An arginine stands beside a patch of leucine and isoleucine side chains on a helix of the target, a GIY-YIG nuclease family protein from Nitrosocosmicus. This helix and a nearby strand formed the site for a 124-residue nanobody. All structures and all verdicts on binding here were computed, and none was measured.

Target sequence: MAYKIILSSGKEIYLGLEKSVDRITIQNTLPLPPDIKIIYELSPNKSKFLNELKVHLMQMEVSTEIYPSFEKLESINLANFIYFDGFSRNKLIHEIHKLADATDLVFIMWKKFTESHLPSDGQKS

Starting nanobody: QVQLQESGGGLVQAGGSLRLSCAASGRTFSLKSMGWFRQAPGKEREFVATVELDYDILVYADFVKGRFTLSRDNAKNMVYLQMNSLKPEDTAVYYCGASDDGIMIDPYDESIYWGQGTQVTVSS

Modelled complex:
């Protein structure tokens, strides 16, 4: 079963009940905007950017998956899980807000990446 | 002790709209969520939409798909369900629910205070 969560900020987060494995999934899939995707694909700094992003998300205890690959980044999935035996309403609310904060972090780092990046291999400025 | 009073149900043609209202009274200071469930004849009561009151977190069932909008009046302990693009499948008794316990999604949660329900009938 799936639910759409809308925060007061207007952010949308998705919640799934996976009864077969007794867990709640809280997730958001963030597609790269086309202009940012182009900058990323041409960047010599892909590894530095993704490593820094993953370190920040790990410190927030947010799971990260990239799709389809490091080389051809199209989206980033942010997720956390709450297993039923560790569930409480306070934990659910906390994890919802944590994922919302992680979403903001991703957009902040994308913006900084695009602002500091050279658009082509031969260009220096 | 919390009492809930629904209003706004009725008969509407498919594609039409209705706005449901629910007023909470009694010991409402401890409430953490308010929302709507529905029950069609011969079916189990099912979650429609809820709002978590401390953080204004809105939660919608997947079948809503943007057709229904939950809102609240912060000053009056009221919630509203704006129901647009109604389908015959939306025909049910709609129950207001309130809880002093977090996000309210499970209709079998014994902490839920229930209203008496309001009938919504969508004709084709």
């Amino acid at each position: 079963m799936a639910y759409k969560i809308i925060l007061s900020s207007g952010k949308e987060i998705y919640l799934g009940l996976e009864k077969s494995v007794d867990r709640i999934t809280i997730q958001n899939t963030l597609p790269l905007p086309p202009d940012i995707k182009i900058i990323y694909e041409l960047s010599p700094n892909k590894s530095k950017f993704l490593n820094e992003l993953k370190v920040h998300l790990m410190q927030m205890e947010v799971s990260t998956e990239i799709y389809p690959s490091f080389e051809k980044l199209e989206s980033i999935n942010l997720a956390n899980f709450i297993y039923f035996d560790g569930f409480s309403r306070n934990k659910l609310i906390h994890e919802i807000h944590k994922l919302a904060d992680a979403t903001d972090l991703v957009f902040i780092m994308w913006k900084k990446f695009t602002e500091s990046h050279l658009p082509s291999d031969g260009q220096k400025s | 002790q919390v009492q809930l009073q629904e209003s706004g149900g009725g008969l509407v043609q498919a594609g039409g709209s209705l706005r449901l209202s629910c007023a909470a009274s009694g010991r409402t200071f401890s409430l953490k969520s308010m929302g709507w469930f529905r029950q069609a004849p011969g079916k189990e009561r099912e979650f429609v939409a809820t709002v978590e009151l401390d953080y204004d977190i809105l939660v919608y069932a997947d079948f809503v798909k943007g057709r229904f909008t939950l809102s609240r009046d912060n000053a009056k302990n009221m919630v509203y369900l704006q129901m647009n693009s109604l389908k015959p499948e939306d025909t049910a008794v709609y129950y207001c629910g309130a809880s002093d316990d977090g996000i309210m999604i499970d209709p079998y949660d014994e902490s839920i205070y229930w209203g008496q329900g309001t009938q919504v009938t969508v004709s084709s």

Residues are numbered sequentially along each chain, without an antibody numbering scheme, and all mutations were in the binder. In the starting model, binder L58, Y60 and D62 made backbone hydrogen bonds with target I6, K4 and A2, while binder F47, V59 and I105 lay against target Y3. On the helix, binder D101 formed a salt bridge with the arginine, R89.

The first variant combined E52K and I57V in CDR2, where E52 had touched target I93 and I57 had touched target L7. According to the prediction, the pair made the binder far worse at holding the target. No reliable pose emerged. Lysine may have been repelled by R89, or the shorter valine may have left a gap, but the two effects could not be separated.

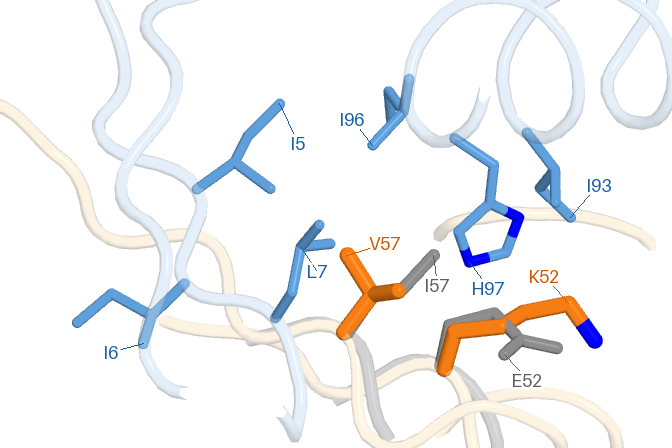
I57V and E52K, laid onto the earlier pose near target L7 and I93, with old side chains in gray, new ones in orange and target residues in blue. These views use one predicted model apiece and draw its polar contacts as dashes; only those that persist from model to model count as bonds in the text.

The next variant, again made from the starting design, carried I103F and Y108D in CDR3. I103 had rested on target L92 and I93, whereas Y108 had no steady contact. With these mutations, the predicted affinity rose. F103 kept both contacts and also reached R89 and I96, while D108 stayed clear of the target. The broad ring probably covered the hydrophobic face of the helix more fully, although D108 may have contributed indirectly. This became the best design so far.

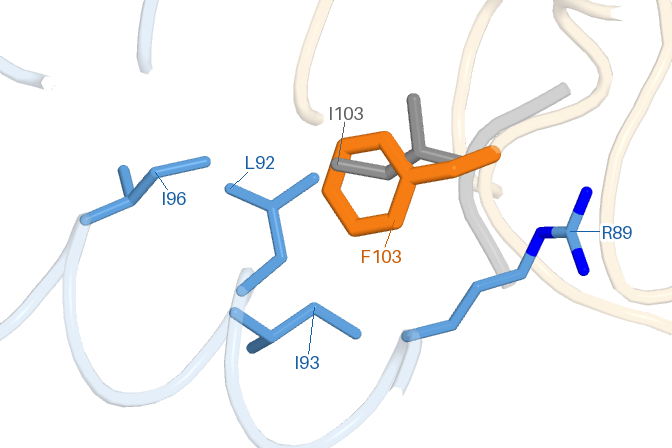
I103F beside target R89, L92, I93 and I96.

F103Y then added a hydroxyl to that ring, and L58M replaced the leucine that both hydrogen-bonded to target I6 and packed against it. Where these mutations were made, the computed affinity fell steeply. The binder could not be placed with confidence. A hydroxyl is costly to bury without a partner, and methionine is more flexible than leucine, so either could have been responsible.

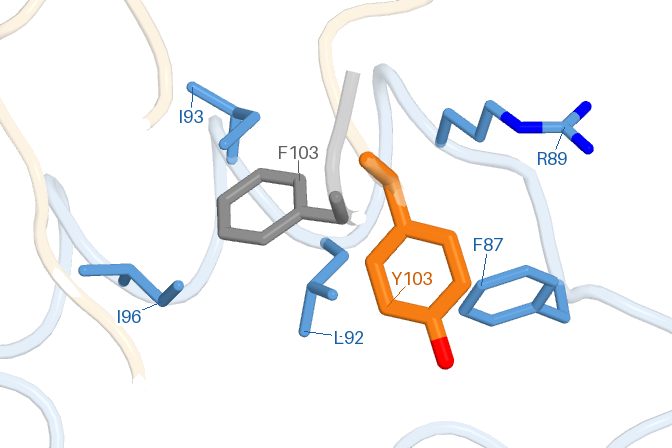
F103Y beside target F87, R89, L92, I93 and I96.

I57L and L58I exchanged the residues lying on target L7 and I6, and F103E accompanied them at the helix. Under these mutations, predicted binding was far worse, and there was no dependable pose. A carboxylate would be poorly suited to the patch of L92, I93 and I96, even with R89 nearby. The altered branching at 57 and 58 may also have disturbed the fit.

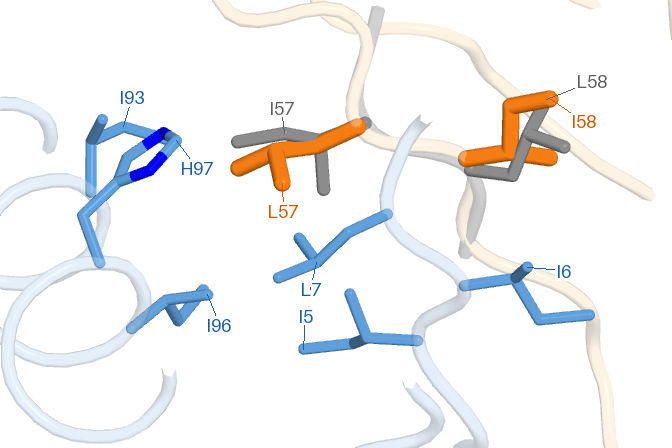
I57L and L58I near target I5, I6 and L7.

Another variant joined Y55W, I105T and D109Q. Y55 had lain against target I93 and H97, I105 had touched Y3, and D109 had no lasting contact. The prediction was that this binder held the target less well. W55 and T105 retained the same partners, and Q109 found none, so the contacts did not explain the loss. Threonine may have offered Y3 too little nonpolar surface, or tryptophan may have fitted awkwardly.

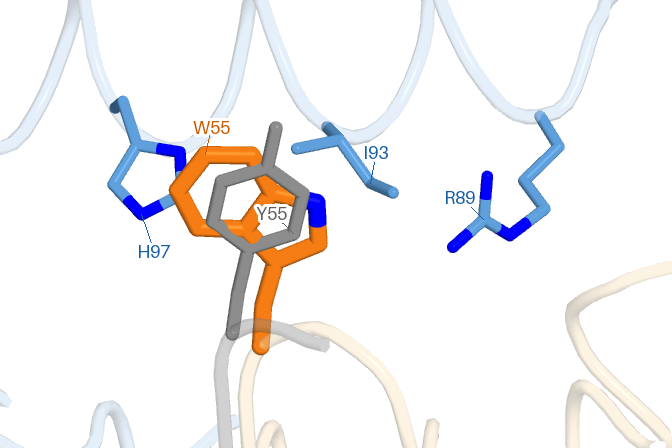
Y55W beside target R89, I93 and H97.

The contact with Y3 was varied again by I105L, together with F29S and S30D at CDR1 positions that had no steady hold on the target. With these mutations, the modelled affinity increased. L105 still lay on Y3, and neither CDR1 residue gained a contact. Leucine may have fitted the aromatic ring better, or CDR1 may have acted indirectly. All three mutations were carried into the new best design so far.

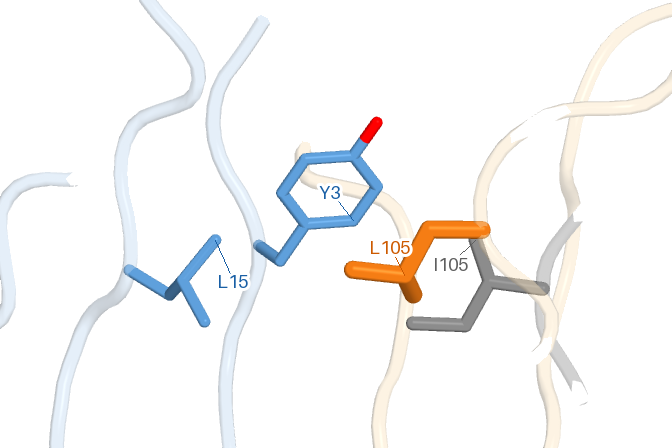
I105L beside target Y3 and L15.

On this background, F103Y was paired with L58F. F103 now sat on target L92, I93 and I96, and L58 remained against I6. Where the two were introduced, the predicted affinity dropped sharply, leaving no credible pose. Both variants containing Y103 had thus fared badly, which suggested that the hydroxyl was unwelcome. Both had also replaced L58, however, so the cause remained open.

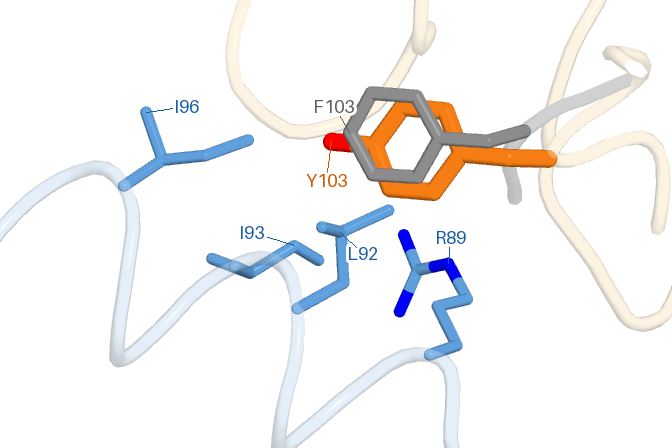
F103Y beside target R89, L92, I93 and I96.

D54E lengthened a CDR2 residue that formed a salt bridge with target R89 in the current model, and L105Q put an amide in place of the leucine on Y3. Under this pair, binding was computed to be worse. E54 kept the salt bridge and Q105 still touched Y3. Like the earlier threonine, glutamine may have been too polar for the ring, although the longer acid could also have been at fault.

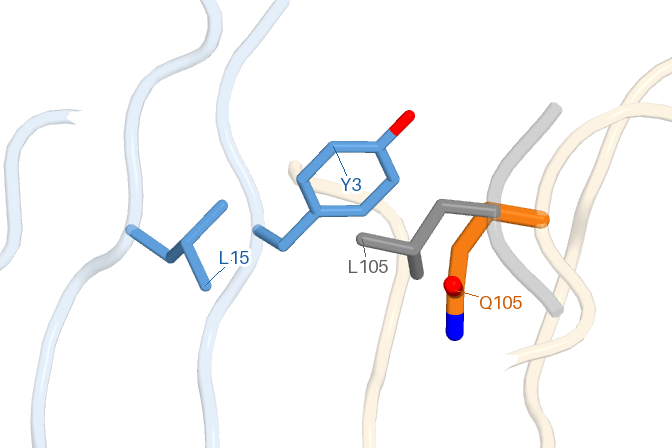
L105Q beside target Y3 and L15.

K32N, E52D and E110D came next. K32 in CDR1 had pressed against target R89, bringing like charges together, while E52 now formed a salt bridge with R89 and E110 had no steady partner. According to the prediction, the binder was no better or worse at holding the target. N32 touched R89 without the repulsion, D52 kept the bridge and D110 remained free, but binder I57 lost contact with L7. A gain and a loss may have cancelled, and the variant was not kept.

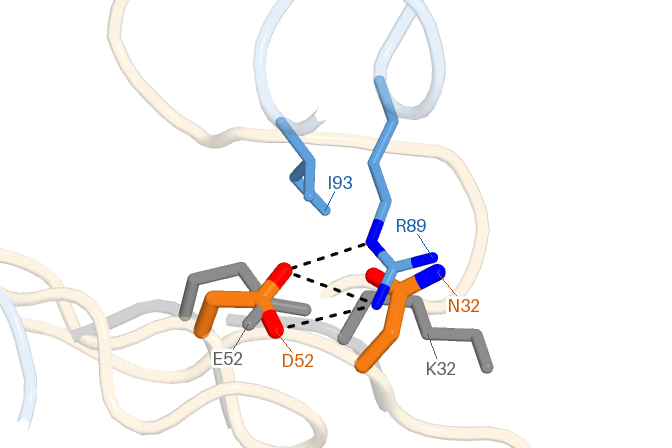
E52D and K32N beside target R89 and I93.

L58H and V59T brought polar groups to the strand, where L58 had packed on target I6, and V59 on Y3 and I5. With these mutations, the expected affinity fell. H58 preserved the backbone hydrogen bond to I6 but lost the side-chain packing, and T59 touched Y3 but no longer I5. Backbone pairing apparently benefited from nonpolar side chains alongside it.

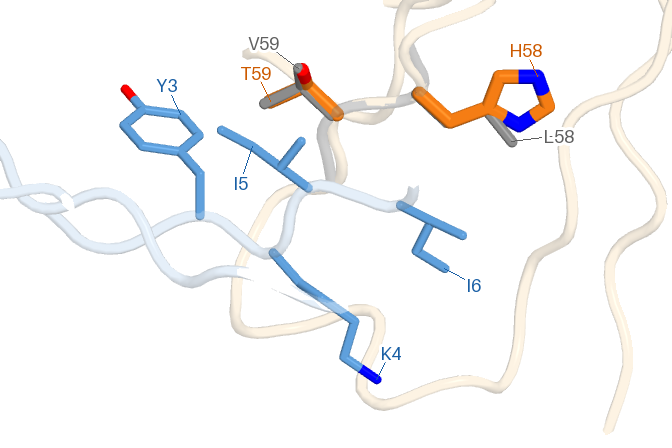
L58H and V59T along target Y3, K4, I5 and I6.

L58V shortened the side chain on target I6, while L105F enlarged the one on Y3. Where both were made, the modelled affinity declined greatly. V58 kept only the backbone hydrogen bond, F105 stayed on Y3, and binder I57 gained a contact with I96. Valine was probably too short to cover I6, and the phenylalanine may have crowded its surroundings.

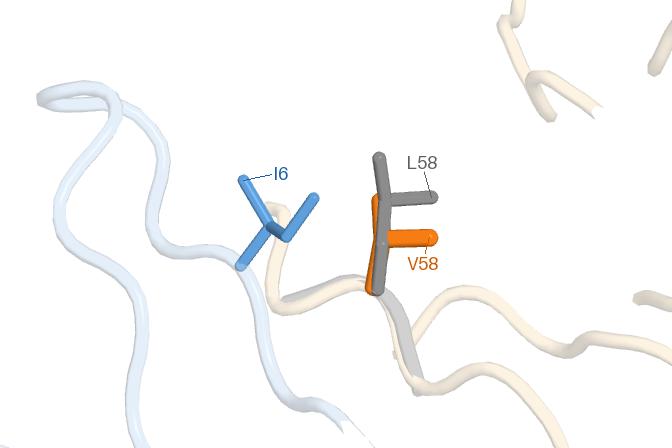
L58V beside target I6.

D54N and F103S altered the acid bridging to target R89 and the ring lying on L92, I93 and I96. Under these mutations, predicted binding was weaker. N54 only grazed R89, and S103 touched F87 instead of the helical patch. Binder K32 no longer held its charge close to R89, and L58 lost its packing on I6. The loss of charge pairing and of hydrophobic cover were both plausible causes.

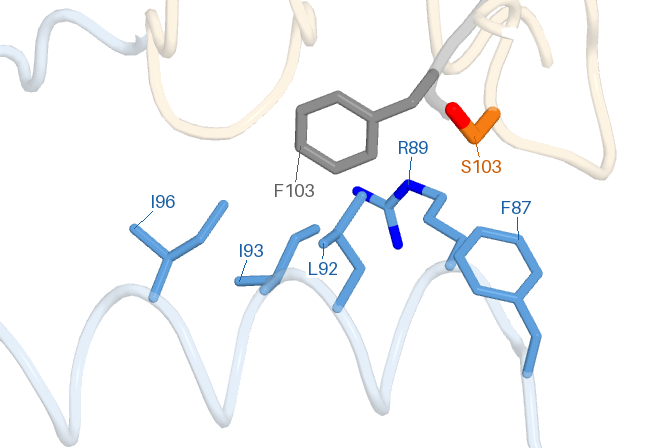
F103S among target F87, R89, L92, I93 and I96.

A further variant combined D56L, V59M and D106W. D56 had only brushed target I6, L7 and S8, V59 had rested on Y3 and I5, and D106 had no regular contact. The prediction left the binder holding the target about as well as before. L56 remained peripheral, M59 kept I5 but lost Y3, and W106 just grazed Y3 and I24. Binder L105 gained a backbone hydrogen bond to Y3, while L58 lost its packing on I6. The added hydrophobic bulk seemed to trade one contact for another, and it was not retained.

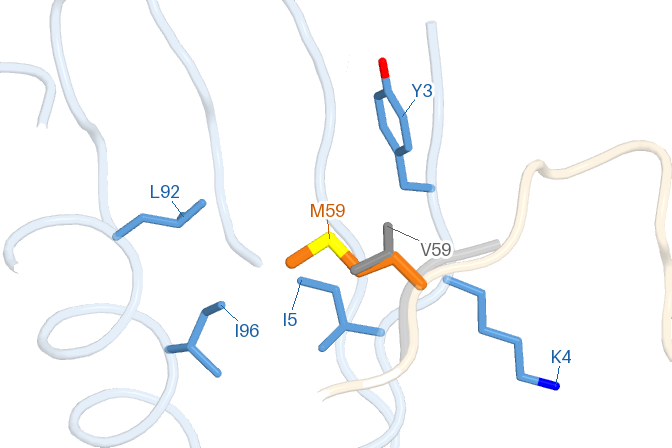
V59M near target Y3, I5, L92 and I96.

F103I restored the original residue in place of the ring on target L92, I93 and I96, and D56G removed the side chain that skimmed I6, L7 and S8. With this pair, the computed affinity fell a long way. I103 held L92 and I93 but missed I96, and G56 remained marginal. The result agreed with a preference for phenylalanine, but the variant with serine at 103 had suffered less. Glycine may therefore have added to the loss by loosening CDR2.

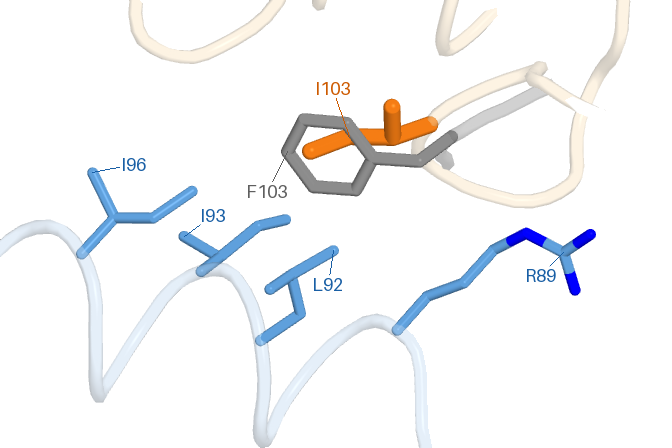
F103I beside target R89, L92, I93 and I96.

D54K, Y55D and I57V all lay in CDR2. D54 had paired with target R89, Y55 had covered I93 and H97, and I57 had touched L7 and now I93. Where these mutations were made, the predicted affinity dropped severely, and no trustworthy pose was found. Lysine would face a like charge, aspartate would replace a broad ring, and valine would have less reach. Any of these could have undermined the interface.

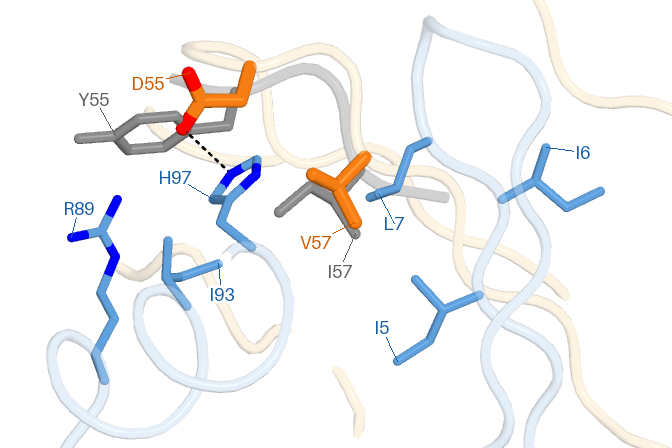
I57V and Y55D near target L7, I93 and H97.

K32N was then combined with D109S. K32 had held its positive charge against target R89, and D109 had made no steady contact. Under these mutations, binding was predicted to be better. N32 still touched R89, S109 stayed off the target, and binder L105 gained a contact with L15. Relief of repulsion was a likely contributor, but K32N had brought no net gain alongside E52D and E110D, so the accompanying mutations evidently mattered. Both changes were kept.

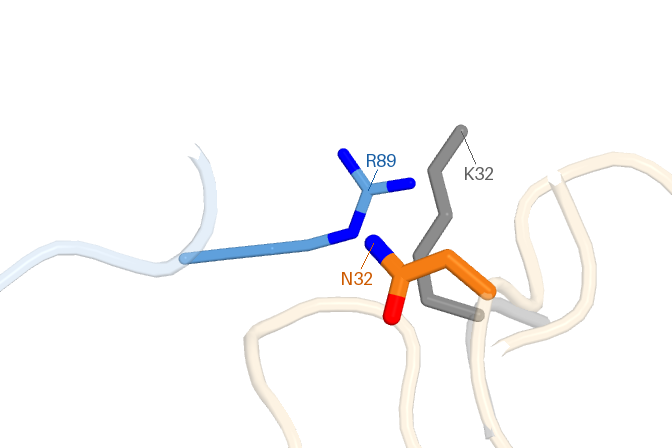
K32N beside target R89.

This variant was the best overall, carrying F29S, S30D, K32N, I103F, I105L, Y108D and D109S. It was predicted to bind far better than the starting design, although its modelled interface was only moderately confident.

Final nanobody: QVQLQESGGGLVQAGGSLRLSCAASGRTSDLNSMGWFRQAPGKEREFVATVELDYDILVYADFVKGRFTLSRDNAKNMVYLQMNSLKPEDTAVYYCGASDDGFMLDPDSESIYWGQGTQVTVSS

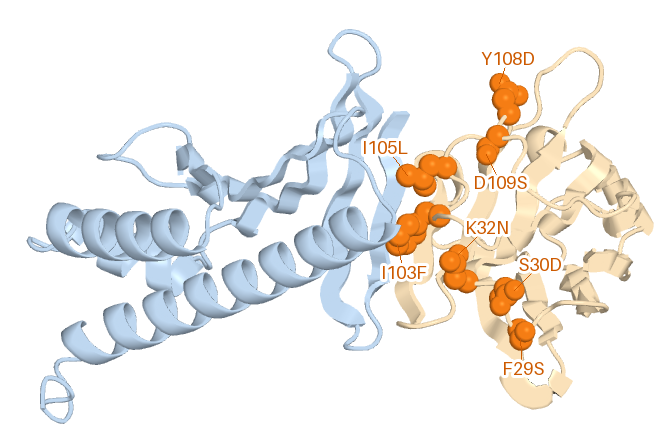
The final complex, with the target in pale blue, the binder in pale orange and the side chains that differ from the start as orange spheres.

Taken together, the predictions favored a binder that paired its backbone with target A2, K4 and I6 through positions 62, 60 and 58. Nonpolar side chains supported that pairing, with I57 on target L7, L58 on I6, V59 or possibly methionine on I5, F47 on Y3, and L105 on Y3 and L15. At the helix, the preferred residues were phenylalanine at 103, against target R89, L92 and I93, and tyrosine at 55, against I93 and H97. Target R89 was best met by acids at 52 and 54 and a neutral residue at 32. The predictions argued against positive charge near R89, polar residues at 103 or 105, replacement of L58, and shortening of I57. Because every variant changed several residues at once, these preferences remained inferences from combinations.